The binder, an antibody Fv, covered a face of a gammaproteobacterial DUF6968 domain-containing protein where strands run beside a helical stretch. This surface combined a largely hydrophobic patch, formed by the strands and the N-terminal loop, with aromatic and charged residues on the helical side.

Target sequence: MMPKIEEVRDIIATRELVYISSSGEREKATIEIGKPYQIENEAYVCPYRVGSLSYEHIYGSVGIDSFQALELSLKTMEAELIYWVRKKGGSFEFLGEPGTGLEKNA

Starting design: VH: EVQLLESGGGLVQPGGSLRLSCAASGFYFRLAYMAWVRQAPGKGLEWVSRILSIFNDIHYADSVKGRFTISRDNSKNTLYLQMNSLRAEDTAVYYCAGTDWPAINIVSGNLETYSDHWGQGTLVTVSS VL: DIQMTQSPSSLSASVGDRVTITCRASQSVDDYLAWYQQKPGKAPKLLIYKDIFLHTGVPSRFSGSGSGTEFSLTISGLQPDDFATYYCQQTKSDPYTFGQGTKVEIK

All structures and binding effects reported here were predicted computationally, and none was measured. Binder residues carry the prefix H: (heavy chain) or L: (light chain), target residues carry none, and numbering is sequential along each chain. Each mutant was compared with its template, the best design up to that point.

H:F55G removed a CDR-H2 ring that lay against M2, I39 and E40. Where this substitution was made, predicted affinity fell, and the starting design remained the template. The mutant could not be placed reliably on the target, so its contacts were unknown. Glycine frees the backbone and may have loosened the loop.

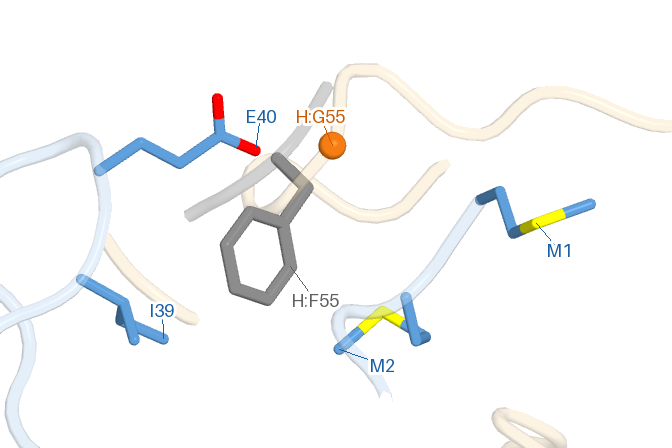
H:F55G near target M1, M2, I39 and E40, with the old side chain in gray, the new residue in orange and the target in blue. In every panel, a dashed line is a polar contact in that particular model; some don't hold up in repeat predictions, and the text doesn't count them.

H:I54F enlarged the neighboring residue, which touched A43. In the template, it seemed inconsequential for predicted binding and was not kept. The phenylalanine reached M2, I39 and V62, while H:L31 picked up A43 and H:F55 picked up P3. Additional hydrophobic contact here apparently brought no net benefit.

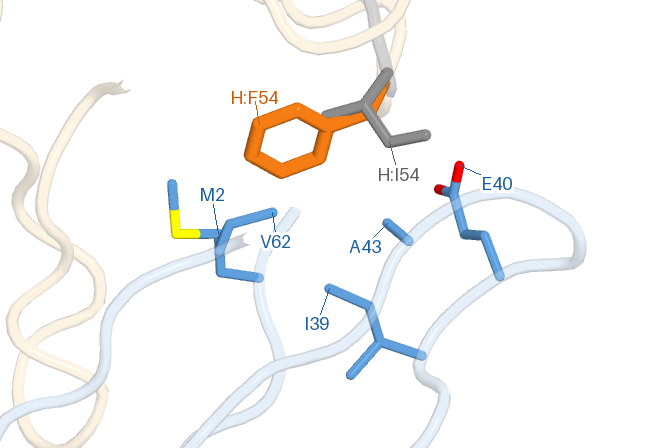
H:I54F with target M2, I39, A43 and V62.

L:F53L replaced a CDR-L2 ring that rested on the helical residues A79 and I82. For predicted binding, the substitution was strongly beneficial, and this mutant became the template. The leucine contacted I82 and Y83. Across the interface, H:Y28 gained I64, H:L31 gained A43 and H:S53 formed a backbone hydrogen bond with N41, while heavy-chain packing against I39, G60 and V62 diminished. The smaller, branched side chain probably fitted the helix better and let the whole Fv resettle.

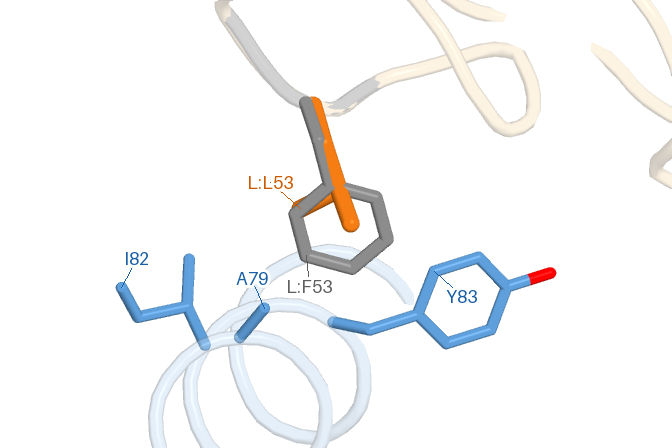
L:F53L with target A79, I82 and Y83, the old binder superimposed on the new pose.

L:I52Q put an amide in place of a CDR-L2 isoleucine that contacted Y83, R86 and K87 and made a backbone hydrogen bond with R86. With it engineered in, the target was predicted to find the binder a looser partner, so the template stood. Glutamine retained only the packing against R86, and L:K50 no longer lay against Y59. A longer, polar side chain may have sat poorly beside the tyrosine ring and the aliphatic stems of the basic residues.

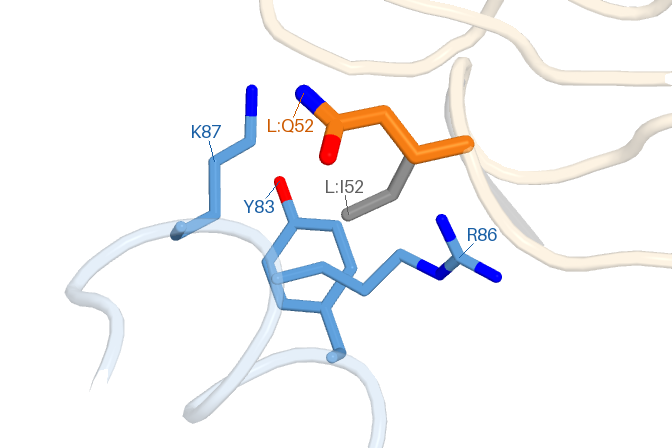
L:I52Q with target Y83, R86 and K87.

H:E112H exchanged a CDR-H3 glutamate that sat near the similarly charged E80. Introducing it left computed affinity about level, and it was not adopted. The histidine lay against Y59 and hydrogen-bonded to it. Neither these contacts nor the relief of repulsion appeared to count for much.

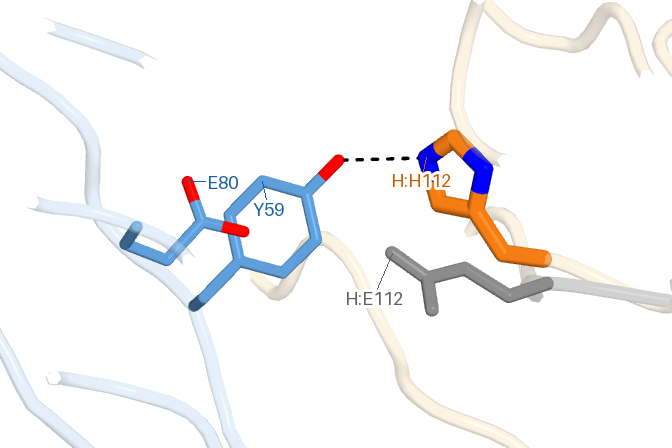
H:E112H with target Y59 and E80.

L:Y49A truncated a framework tyrosine that only grazed A79. Once it was made, modelled recognition deteriorated sharply, and the tyrosine was retained. Alanine had no stable target contact, H:Y28 and H:W101 both lost I64, and H:F55 lost M1. These distant losses suggested that the ring supported the arrangement of the binding loops.

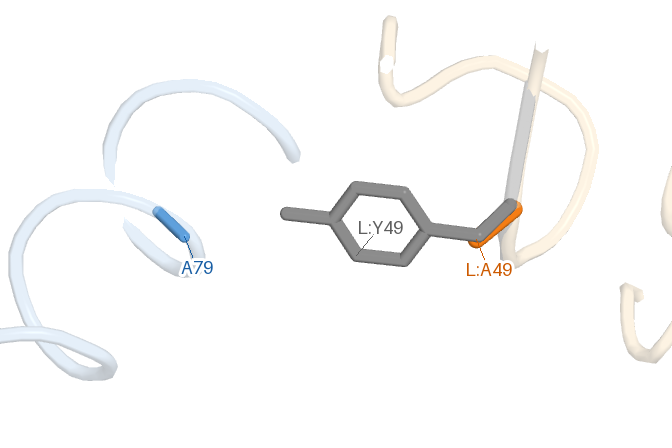
L:Y49A with target A79.

L:I52A shortened the isoleucine that lay against Y83, R86 and K87. Where it was made, predicted affinity was preserved, and the template was unchanged. Alanine kept Y83 and R86 but lacked the K87 contact and the backbone hydrogen bond. Meanwhile, L:D51 gained packing and a hydrogen bond with Y83, and H:E112 met Y59. A small nonpolar residue may have allowed compensation that glutamine did not.

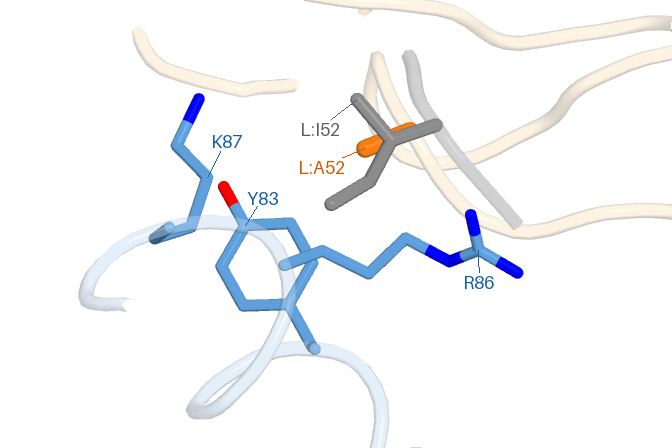
L:I52A with target Y83, R86 and K87.

H:A103P constrained a CDR-H3 position in marginal contact with G60. It seemed to matter little for computed binding and was not carried forward. Proline only brushed G60 and T76, so the loop probably accommodated the ring without gaining useful contact.

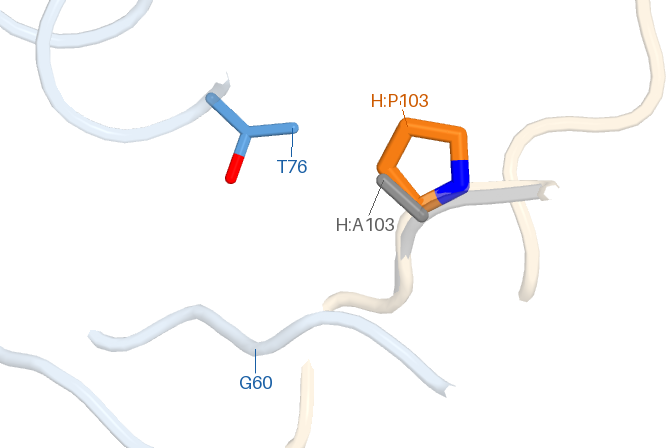
H:A103P with target G60 and T76.

H:Y28W enlarged a CDR-H1 aromatic that leaned on I64. For predicted binding it was neutral, and the tyrosine stayed. Tryptophan found no consistent partner, and L:I52 lost its backbone hydrogen bond with R86, which suggested that neither original interaction was essential.

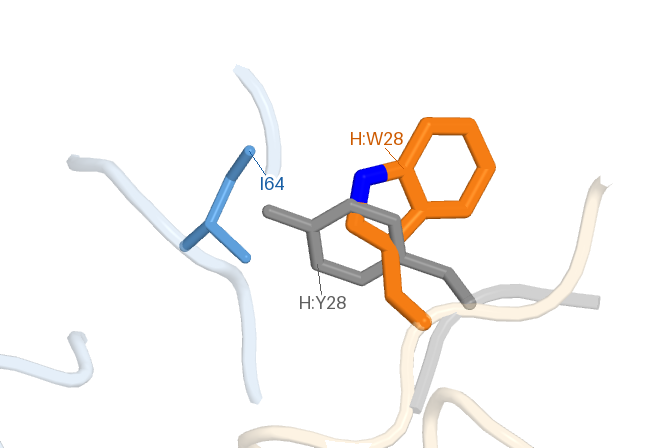
H:Y28W with target I64.

H:L31I moved the branch point of a CDR-H1 side chain that touched A43, G63 and I64. With it built in, the binder was predicted to be an essentially unchanged partner, and the template was retained. Isoleucine kept G63 and I64, H:P102 gained a backbone hydrogen bond with V62, and H:W101 lost I64. The gains and losses may have cancelled.

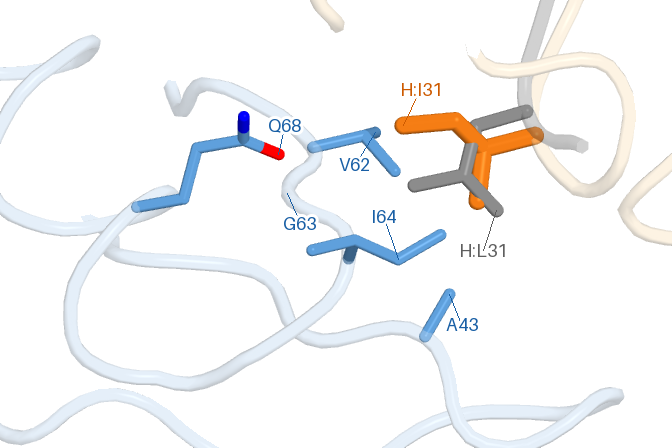
H:L31I with target A43, V62, G63 and I64.

H:P102L replaced a CDR-H3 proline that scarcely reached V62. Introducing it raised predicted affinity, and the mutant became the template, with L:F53L still in place. Leucine packed against V62, and their backbones formed a hydrogen bond. H:W101 moved from I64 and Q68 to K75, H:Y28 gained Q68, H:I106 regained G60 and H:L31 lost A43. Unlike proline, leucine offers a backbone NH and a projecting hydrophobic side chain, either of which could have improved pairing with the target strand.

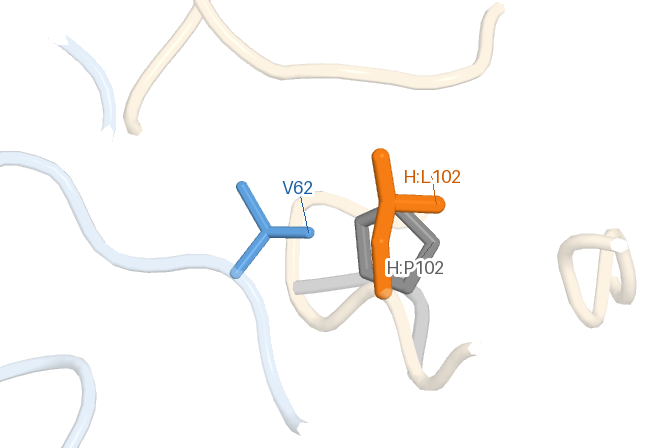
H:P102L with target V62.

H:G109I added a branched side chain at a CDR-H3 glycine that lightly touched K4. When it was made, predicted recognition worsened greatly, and the mutant was discarded. Isoleucine made no lasting target contact, the backbone hydrogen bond between H:I106 and I58 disappeared, and packing was lost between H:F55 and E40 and between L:K50 and Y59. The loop probably depended on glycine's small size or conformational freedom.

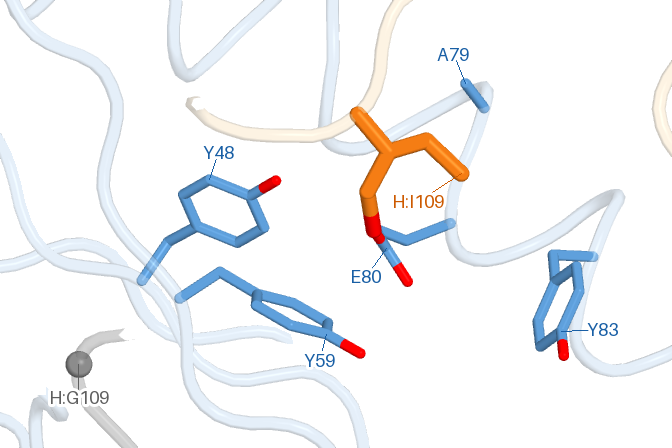
H:G109I with target Y48, Y59, A79, E80 and Y83, the old binder superimposed on the new pose.

H:E112L made the acidic position near E80 hydrophobic. Where it was made, modelled affinity held steady, and the glutamate stayed. Leucine did not settle against the target, and L:K50 lost its packing with Y59. Together with the histidine mutant, this suggested that the nearby like charges cost little.

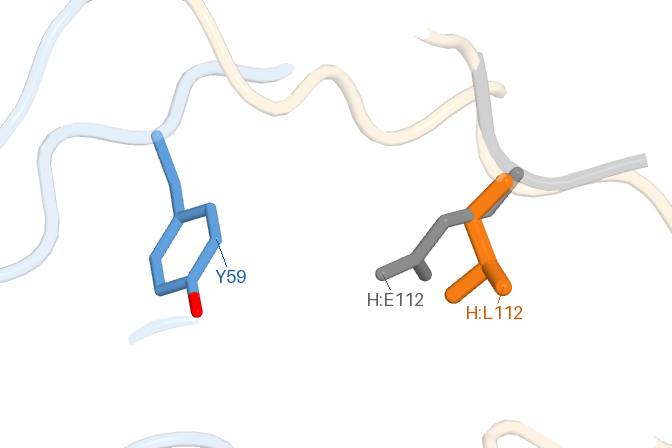
H:E112L with target Y59.

H:F55A removed the CDR-H2 ring, which in this template contacted M1, M2 and E40. It appeared inconsequential for predicted binding and was not kept. Alanine just reached N41, and H:L111 took up contact with M2. The ring thus looked dispensable, pointing to flexibility as the problem with glycine, although the two mutants had different templates.

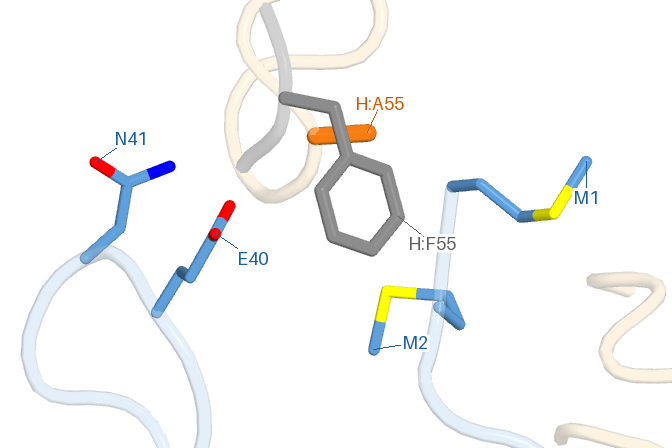
H:F55A with target M1, M2, E40 and N41.

L:D31Y replaced a CDR-L1 aspartate that touched Y83 and hydrogen-bonded to it. For computed binding the substitution was neutral, leaving the template as it was. Tyrosine contacted H57 and Y83, L:D51 gained a hydrogen bond to Y83, and H:I106 lost G60. The added aromatic contact may simply have offset the losses.

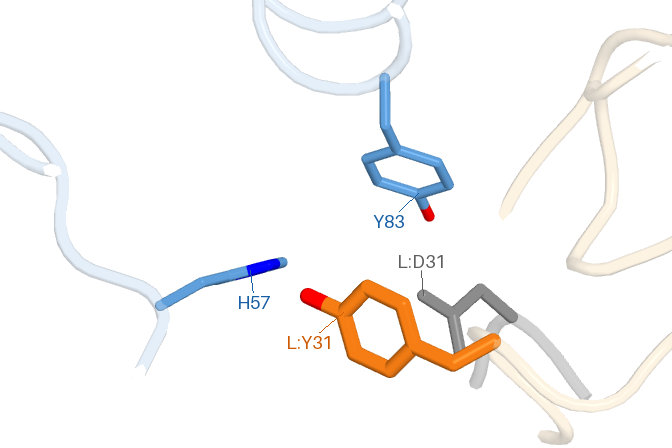
L:D31Y with target H57 and Y83.

H:L31I was made again, now in the template carrying H:P102L, where H:L31 touched G63 and I64. With it engineered in, the target was predicted to find the binder a tighter partner, and the substitution was kept. Isoleucine added V62 to those contacts and H:R30 gained I64, while H:I54 lost a backbone hydrogen bond with N41. Because the same substitution had been neutral before, its benefit probably depended on how H:L102 had reshaped the fit around V62.

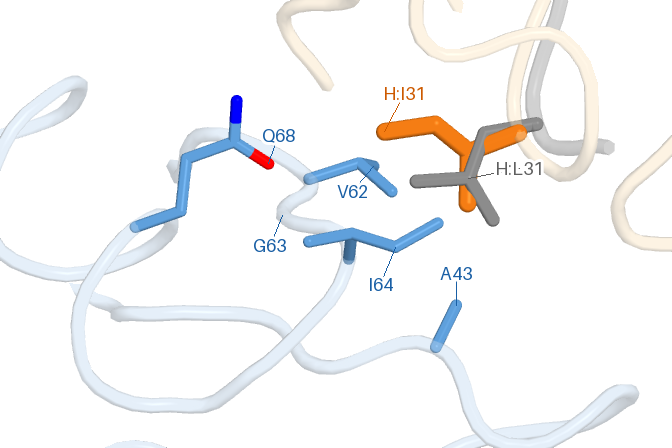
H:L31I with target V62, G63, I64 and Q68.

The best design overall combined L:F53L, H:P102L and H:L31I. It was predicted to bind far better than the starting design, and its interface was modelled with confidence.

Final design: VH: EVQLLESGGGLVQPGGSLRLSCAASGFYFRIAYMAWVRQAPGKGLEWVSRILSIFNDIHYADSVKGRFTISRDNSKNTLYLQMNSLRAEDTAVYYCAGTDWLAINIVSGNLETYSDHWGQGTLVTVSS VL: DIQMTQSPSSLSASVGDRVTITCRASQSVDDYLAWYQQKPGKAPKLLIYKDILLHTGVPSRFSGSGSGTEFSLTISGLQPDDFATYYCQQTKSDPYTFGQGTKVEIK

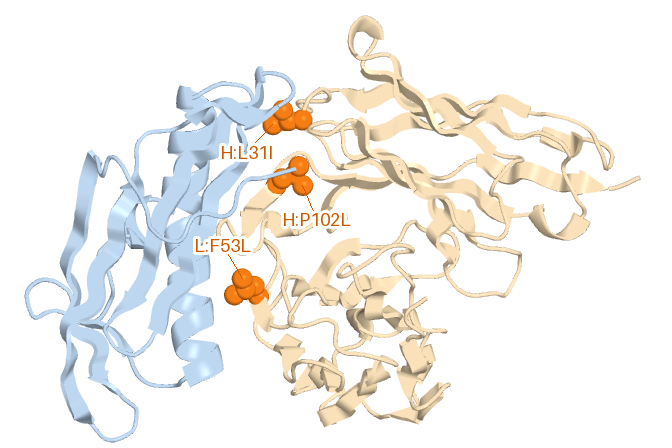
The final complex, with the target in pale blue, the binder in pale orange and the side chains that differ from the start as orange spheres.

Taken together, the predictions favored a CDR-H3 that paired with the target strand, with H:L102, H:I104 and H:I106 making backbone hydrogen bonds to V62, G60 and I58, respectively, and covering the surface with aliphatic side chains. Around V62, they preferred leucine at H:102 together with isoleucine at H:31. On the helical side, they preferred leucine to phenylalanine at L:53, and isoleucine or alanine to glutamine at L:52. H:W101 lay against L72 and K75, and L:K50 and L:D51 formed salt bridges with E80 and K87, although these three binder residues were never varied.

The predictions disfavored truncating L:Y49, placing a bulky residue at H:G109 and introducing glycine at H:55. The first two positions made little target contact and probably served to hold the loops in shape. Larger aromatics at H:28, H:54 and L:31 brought no predicted gain, nor did removing the negative charge at H:112. In the models, this target rewarded well-fitted branched aliphatic side chains at the strand and the helix, presented on loops whose supporting residues were left intact.